Substitutions in a nanobody directed at a Streptomyces TfoX/Sxy family protein

The surface covered by the nanobody (VHH), on a TfoX/Sxy family protein from Streptomyces, comprised helices rich in lysine, arginine and leucine, together with neighbouring loops. All structures and changes in binding were computed from predicted interfaces, and none was measured.

Target sequence, possibly a single domain: MTPDELFDRVADKLTPLEVSTGKLFGKRALKVHGKAFACLKGDYLAFKLGEGTPAHTKALALPGSELFDASGKNQPFKDWVAVPQTHADQWLRLSKTALKTLTP

Starting binder: QVQLVESGGGLVQPGGSLRLSCAASGFTEEIDAMGWYRQAPGKQRELVARFLLGGFAVYADSVKGRFTISGDNAKNTVYLQMNSLKPEDTAVYYCNALVINLNPFAPDEDYWGQGTQVTVSS

Numbering ran sequentially along each chain, without an antibody scheme. Each trial altered the best binder so far, the incumbent, and was compared with it. Substituted residues always belonged to the binder, and their contact partners to the target.

Trial 1. L53Y and G55I altered CDR2, where Leu53 had rested against target Leu17, Lys96, Leu99 and Lys100, and Gly55 had grazed target Pro104. The pair was predicted to disfavor binding and was dropped. Tyr53 kept only the leucines, and Ile55 made glancing contacts. The aromatic ring may have fitted poorly between the lysines.

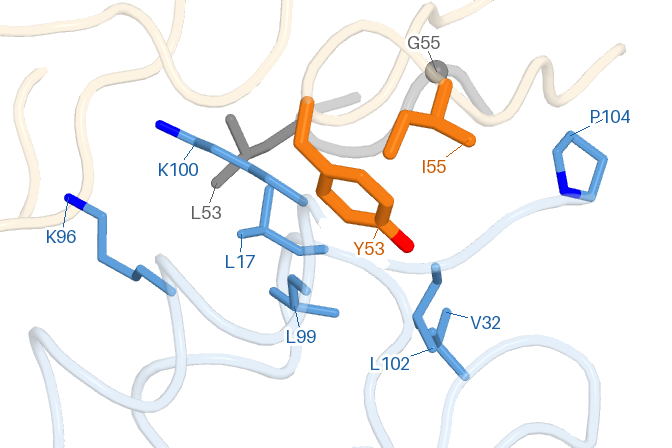
L53Y and G55I near target Leu17, Lys96, Leu99 and Lys100, with old side chains gray, new ones orange and target residues blue. These views use one predicted model apiece and draw its polar contacts as dashes; the discussion ignores those that don't recur across predictions.

Trial 2. V58K, L102D and D110H replaced a CDR2 valine beside target Glu18, a CDR3 leucine against target Leu92 and Arg93, and a CDR3 aspartate without steady contact. This form was predicted to perform better than the incumbent and succeeded it. Lys58 formed a salt bridge with Glu18 and Asp102 another with Lys96, while His110 stayed free. Charge pairing plausibly contributed, although no substitution was isolated.

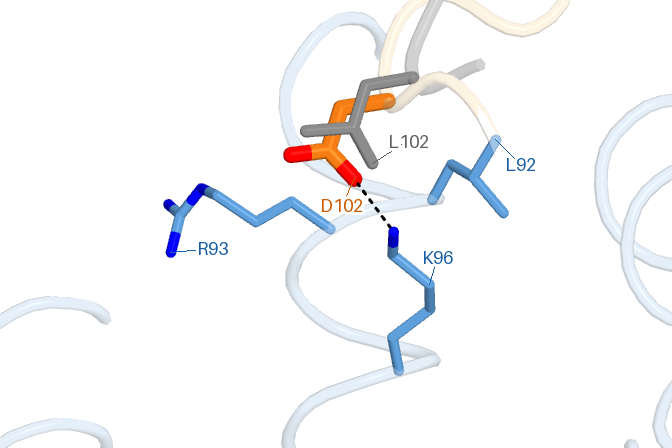
L102D with target Leu92, Arg93 and Lys96.

Trial 3. D32N removed a CDR1 charge that had bridged to target Lys96 from beside Leu17, and N101P replaced a CDR3 asparagine skimming Lys13 and Leu92. According to the prediction, the binder became better at holding the target, and both were carried forward. Asn32 retained only Leu17, and Pro101 brushed Leu92 and Lys96. The contacts did not explain the gain, though proline may have stiffened the loop.

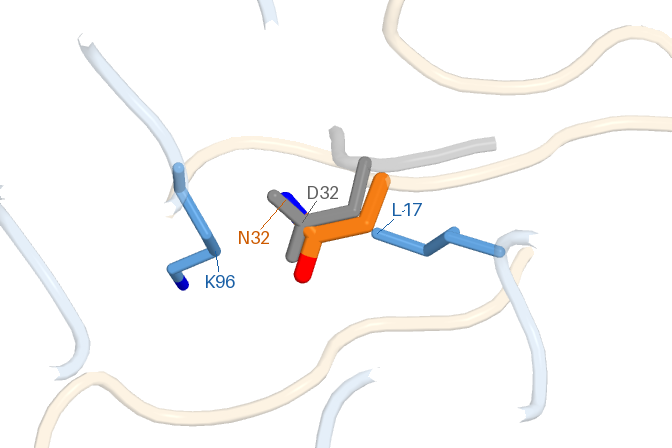
D32N with target Leu17 and Lys96.

Trial 4. N32L and P107L replaced the asparagine against target Leu17 and a CDR3 proline at the edge of Lys13. Here predicted binding fell sharply, and the incumbent stayed. Leu107 remained peripheral. Leu32 reached Leu17 and Lys96, but binder Leu53 lost both, suggesting that the two leucines competed for space.

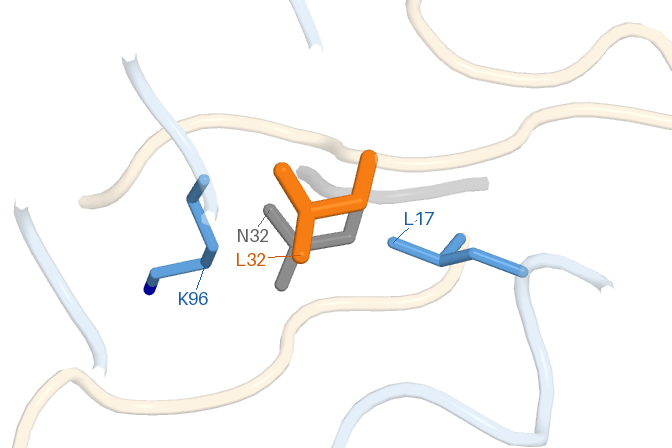
N32L with target Leu17 and Lys96.

Trial 5. F56S, I100V and D102P were combined. In CDR2, Phe56 had covered target Val32, His33 and Pro104. In CDR3, Ile100 had lain along Lys13, Pro16 and Leu17, and Asp102 had met Arg93 and bridged to Lys96. The set strongly disfavored computed binding and was discarded. Ser56 exchanged its packing for a hydrogen bond to Glu18, Val100 lost Pro16 and Leu17, and Pro102 could form no salt bridge. Any of these losses could have mattered.

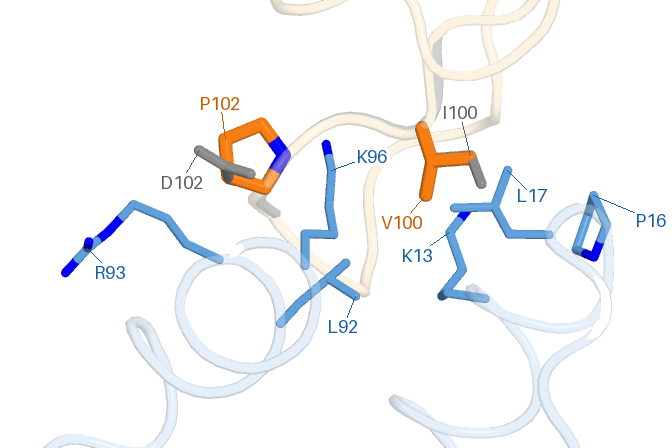
I100V and D102P with target Lys13, Pro16, Leu17, Arg93 and Lys96.

Trial 6. A57T changed a CDR2 alanine with no steady partner, and L98N a CDR3 leucine against target Pro16. The modelled form outperformed the incumbent and took its place. Thr57 grazed His33 and Asn98 only skimmed Pro16, but binder Phe56 now also reached target Leu99 and Leu102. The benefit may therefore have been indirect, through better seating of that ring.

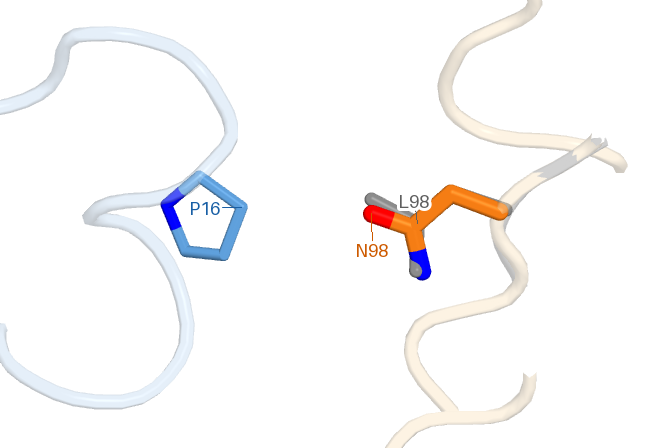
L98N with target Pro16.

Trial 7. L53I changed the leucine among target Leu17, Lys96, Leu99 and Lys100, while P101N restored asparagine in place of the proline brushing Leu92 and Lys96. The prediction made the binder worse at holding the target, and neither was kept. Both new residues retained the same partners. Isoleucine's branching near the backbone or a looser CDR3 might have been responsible, but the contacts did not say.

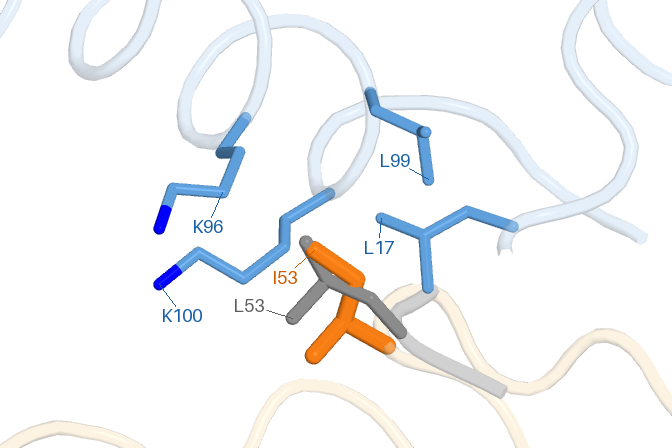
L53I with target Leu17, Lys96, Leu99 and Lys100.

Trial 8. L53I, at the same site, was paired with F56G, which removed the ring spanning target Val32, His33, Leu99, Leu102 and Pro104. Here computed binding dropped, and the pair was set aside. Ile53 again kept its partners, but Gly56 had no steady contact and binder Lys58 lost its bridge to Glu18. Uncovering the largely nonpolar patch was a likely cost.

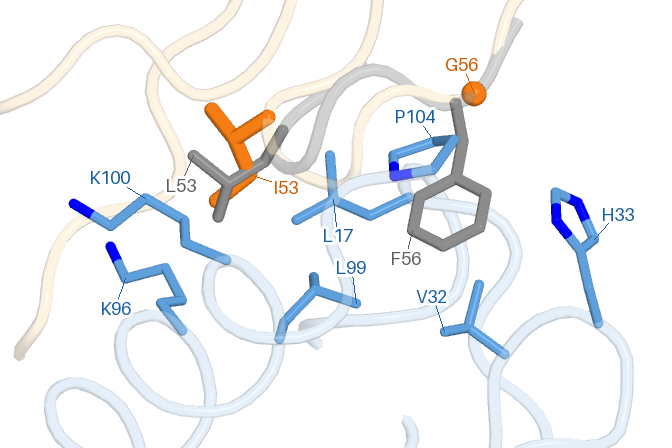
L53I and F56G with target Leu17, Val32, His33, Leu99 and Pro104.

Trial 9. L53V shortened the leucine lying against target Leu17, Lys96, Leu99 and Lys100, and P101D placed an acid where proline had brushed Leu92 and Lys96. These substitutions disfavored predicted binding and were not retained. Val53 lost Lys96 and Leu99, probably for lack of reach, and Asp101 formed no salt bridge despite the nearby lysine.

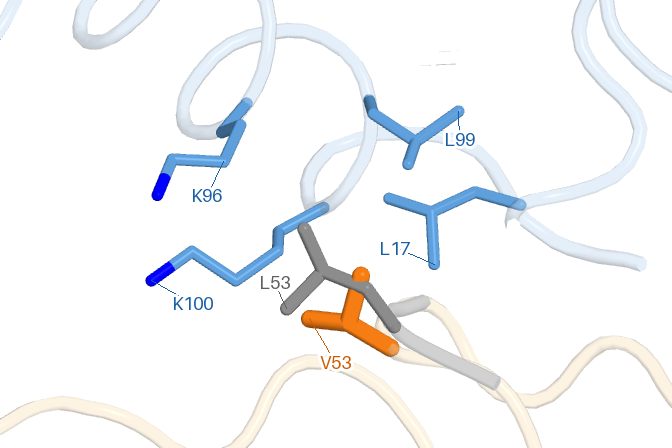
L53V with target Leu17, Lys96, Leu99 and Lys100.

Trial 10. D102N neutralized the partner of target Arg93 and Lys96, and P104L replaced a CDR3 proline whose backbone hydrogen-bonded to Arg9. This form was computed to perform on a par with the incumbent, which remained. Asn102 held Lys96 by a hydrogen bond, and Leu104 added packing against Arg9, Val10 and Leu92. Either the effects offset each other or both were small.

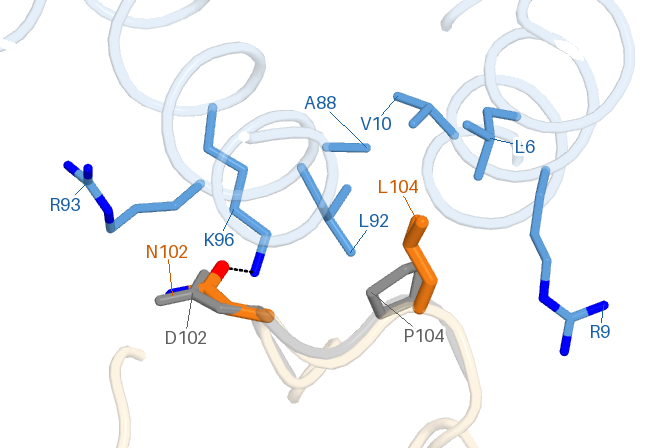
P104L and D102N with target Arg9, Val10, Leu92, Arg93 and Lys96.

Trial 11. L52K replaced a CDR2 leucine against target Leu17 and Glu18, and D102N again removed the charge facing Lys96. According to the prediction, the binder held the target less well, so the incumbent stood. Lys52 kept its partners and bridged to Glu18, while Asn102 hydrogen-bonded to Lys96. The new bridge may have added little because binder Lys58 already served Glu18, and a charge beside Leu17 may have been costly.

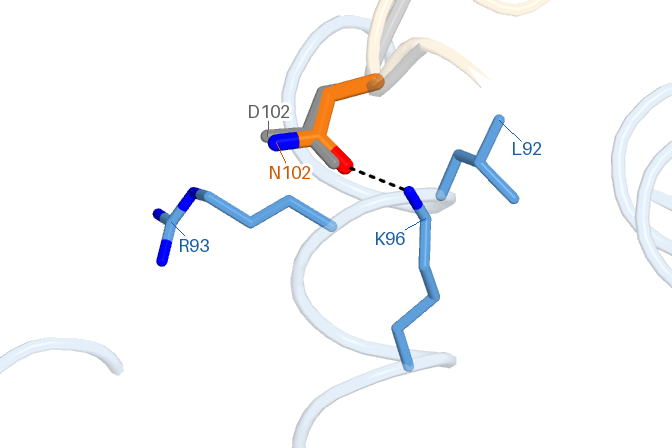
D102N with target Leu92, Arg93 and Lys96.

Trial 12. N32Q lengthened the amide against target Leu17, and T57S trimmed the threonine grazing His33. Here modelled binding declined, and both were dropped. Gln32 also reached Lys96, whereas Ser57 lost steady contact. Binder Phe56 left target Leu99 and Leu102, and the Lys58 salt bridge disappeared, suggesting that CDR2 had shifted.

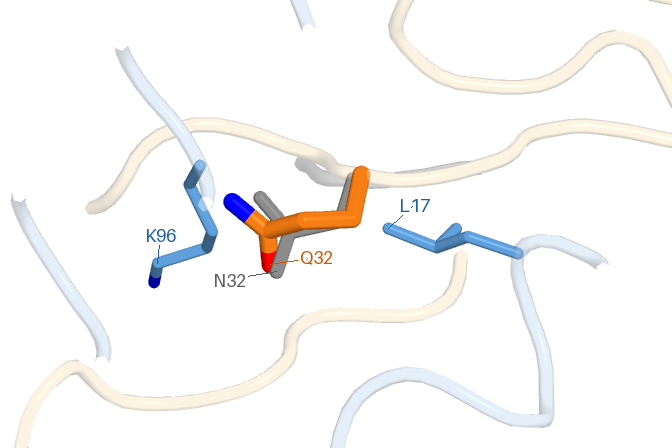
N32Q with target Leu17 and Lys96.

Trial 13. P104I and F105N altered CDR3, where the Pro104 backbone had bonded to target Arg9 and Phe105 had lain against Met1 and Arg9. Their predicted influence on binding was neutral, and they were not adopted. Ile104 lost the backbone bond but contacted Arg9, Val10, Lys13 and Leu92, while Asn105 hydrogen-bonded to Arg9. This stretch apparently accepted different ways of meeting the helix.

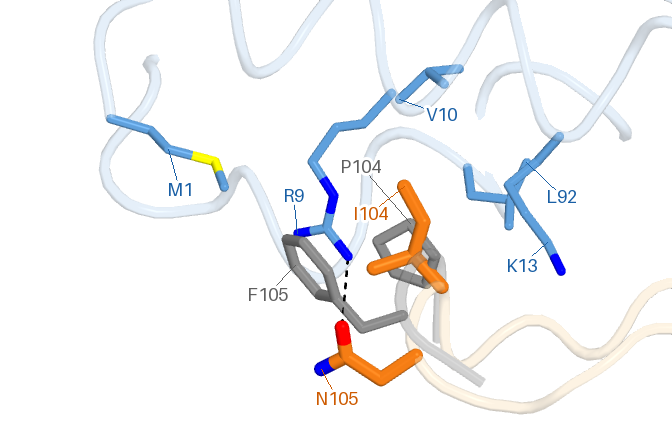
P104I and F105N with target Met1, Arg9, Val10, Lys13 and Leu92.

Trial 14. N32S shortened the residue against target Leu17, and F56D put an acid in place of the ring over Val32, His33, Leu99, Leu102 and Pro104. The form was predicted to perform worse than the incumbent and was discarded. Ser32 hardly reached Leu17, Asp56 kept only His33, with a hydrogen bond, and binder Arg50 lost its bond to the Pro16 backbone. A carboxylate was probably a poor cover for nonpolar surface.

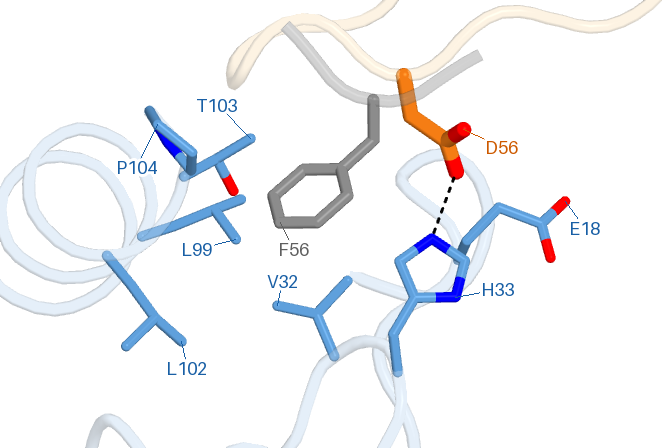
F56D with target Val32, His33, Leu99, Leu102 and Pro104.

Trial 15. T57V and P107L changed residues at the fringes of target His33 and Lys13, respectively. In the prediction, the binder was no better or worse at holding the target, and the incumbent was kept. Both contacts remained marginal. Valine resembles threonine in shape, so the hydroxyl seemed dispensable, and the tolerance of P107L pointed to N32L as the likelier cause of the loss in trial 4.

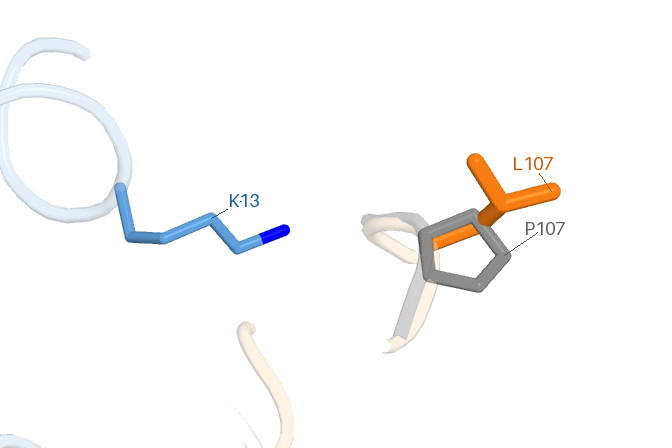
P107L with target Lys13.

Trial 16. L53F enlarged the leucine among target Leu17, Lys96, Leu99 and Lys100, and G55S added a side chain near target Pro104. Here predicted binding was lowered, and neither was carried forward. Phe53 merely grazed Lys100, Ser55 skimmed Leu99 and Thr103, and binder Phe56 lost target Leu99, Leu102 and Pro104. Either added bulk or the loss of glycine's flexibility could have displaced the loop.

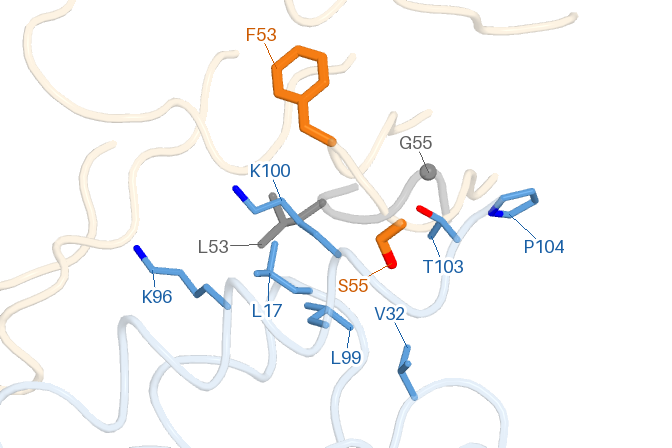
L53F and G55S with target Leu17, Leu99, Lys100, Thr103 and Pro104.

Trial 17. F105V removed the ring against target Met1 and Arg9, and D108Q removed the CDR3 acid bridging to Lys13. The pair had a neutral influence on computed binding and was not kept. Val105 only brushed Arg9 and Lys13, and Gln108 brushed Lys13 and Pro16. Neither the ring nor the bridge appeared essential, perhaps because both were exposed to solvent.

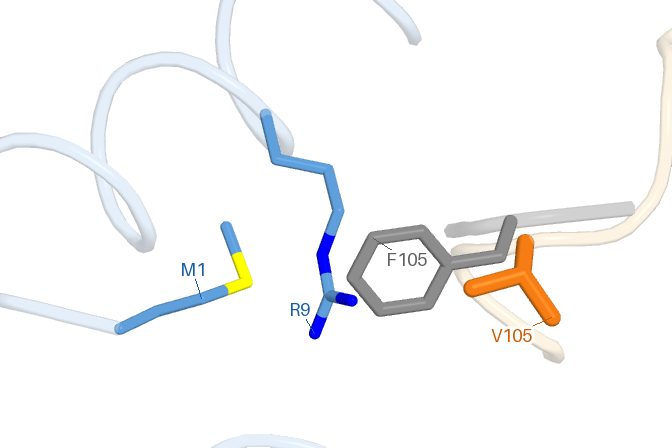
F105V with target Met1 and Arg9.

Trial 18. A106I enlarged a CDR3 alanine whose backbone bonded to target Lys13, and D108Q again removed the salt bridge to that lysine. The modelled form performed level with the incumbent, which stayed. Ile106 preserved the bond, as a main-chain interaction would allow. Gln108 only grazed Pro16 and binder Phe105 left Met1 and Arg9, again suggesting that these contacts mattered little.

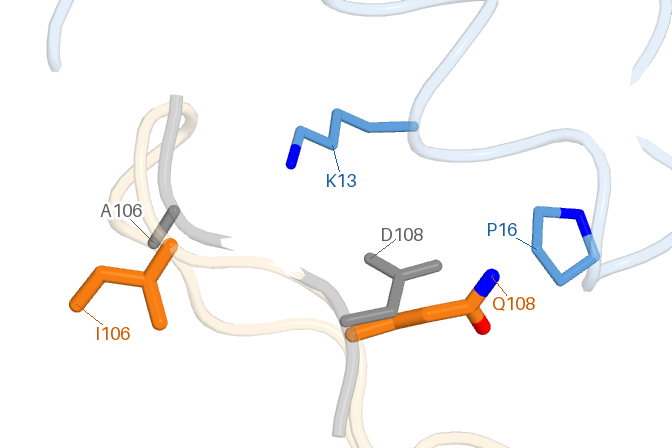
A106I and D108Q with target Lys13 and Pro16.

Trial 19. L52Y, F56M and I100N replaced the leucine against target Leu17 and Glu18, the ring over the Val32 patch, and the isoleucine along Lys13, Pro16 and Leu17. According to the prediction, the binder became far worse at holding the target, and the set was rejected. It could not be placed reliably, so no new contacts were assigned. Disturbing several nonpolar anchors together was a plausible cause.

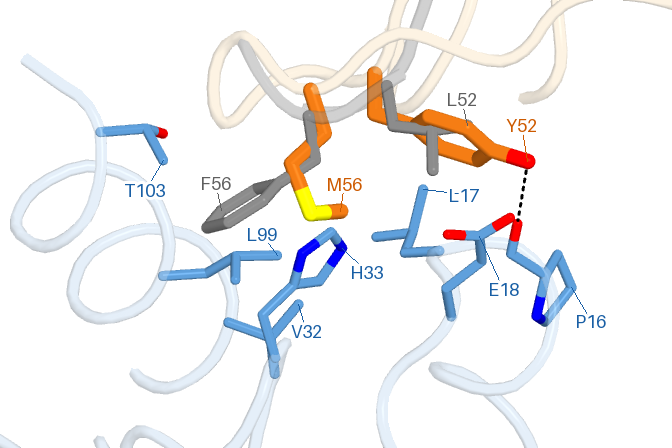
F56M and L52Y with target Pro16, Leu17, Glu18, Val32, His33 and Leu99.

The best design overall arose in trial 6 and carried D32N, A57T, V58K, L98N, N101P, L102D and D110H. Its interface was modelled with confidence, and its predicted binding was far better than that of the starting binder.

Final binder: QVQLVESGGGLVQPGGSLRLSCAASGFTEEINAMGWYRQAPGKQRELVARFLLGGFTKYADSVKGRFTISGDNAKNTVYLQMNSLKPEDTAVYYCNANVIPDNPFAPDEHYWGQGTQVTVSS

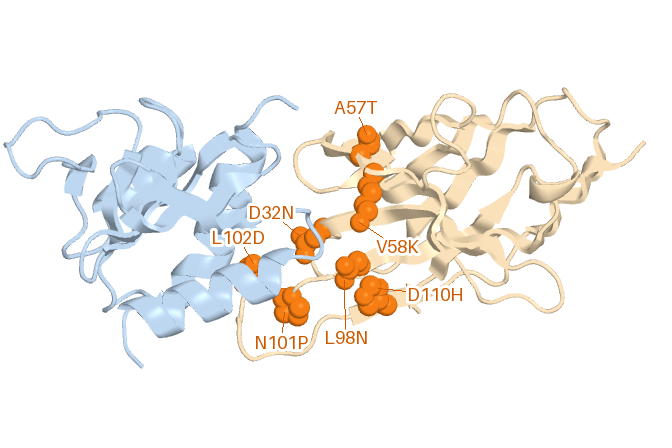
The final complex, with the target pale blue, the binder pale orange and side chains differing from the start as orange spheres.

The predictions favored a closely fitted nonpolar core, although substitutions always came in groups and individual roles were inferred. Binder Leu52, Leu53 and Ile100 surrounded target Leu17, while Phe56 covered target Val32, His33, Leu99, Leu102 and Pro104. Every trial that replaced one of these binder residues lowered predicted binding. Around this core, the favored design paired Lys58 with target Glu18, Asp102 with Lys96 and Glu30 with Lys100, and had a compact amide at position 32, glycine at 55 and proline at 101. Binder positions 104 to 108 accepted varied side chains without gain.

The predictions argued against aromatic or beta-branched residues at binder position 53, small or polar residues at 56, bulkier ones at 32 and a charge at 52. They favored salt bridges that bordered the nonpolar core and left it intact.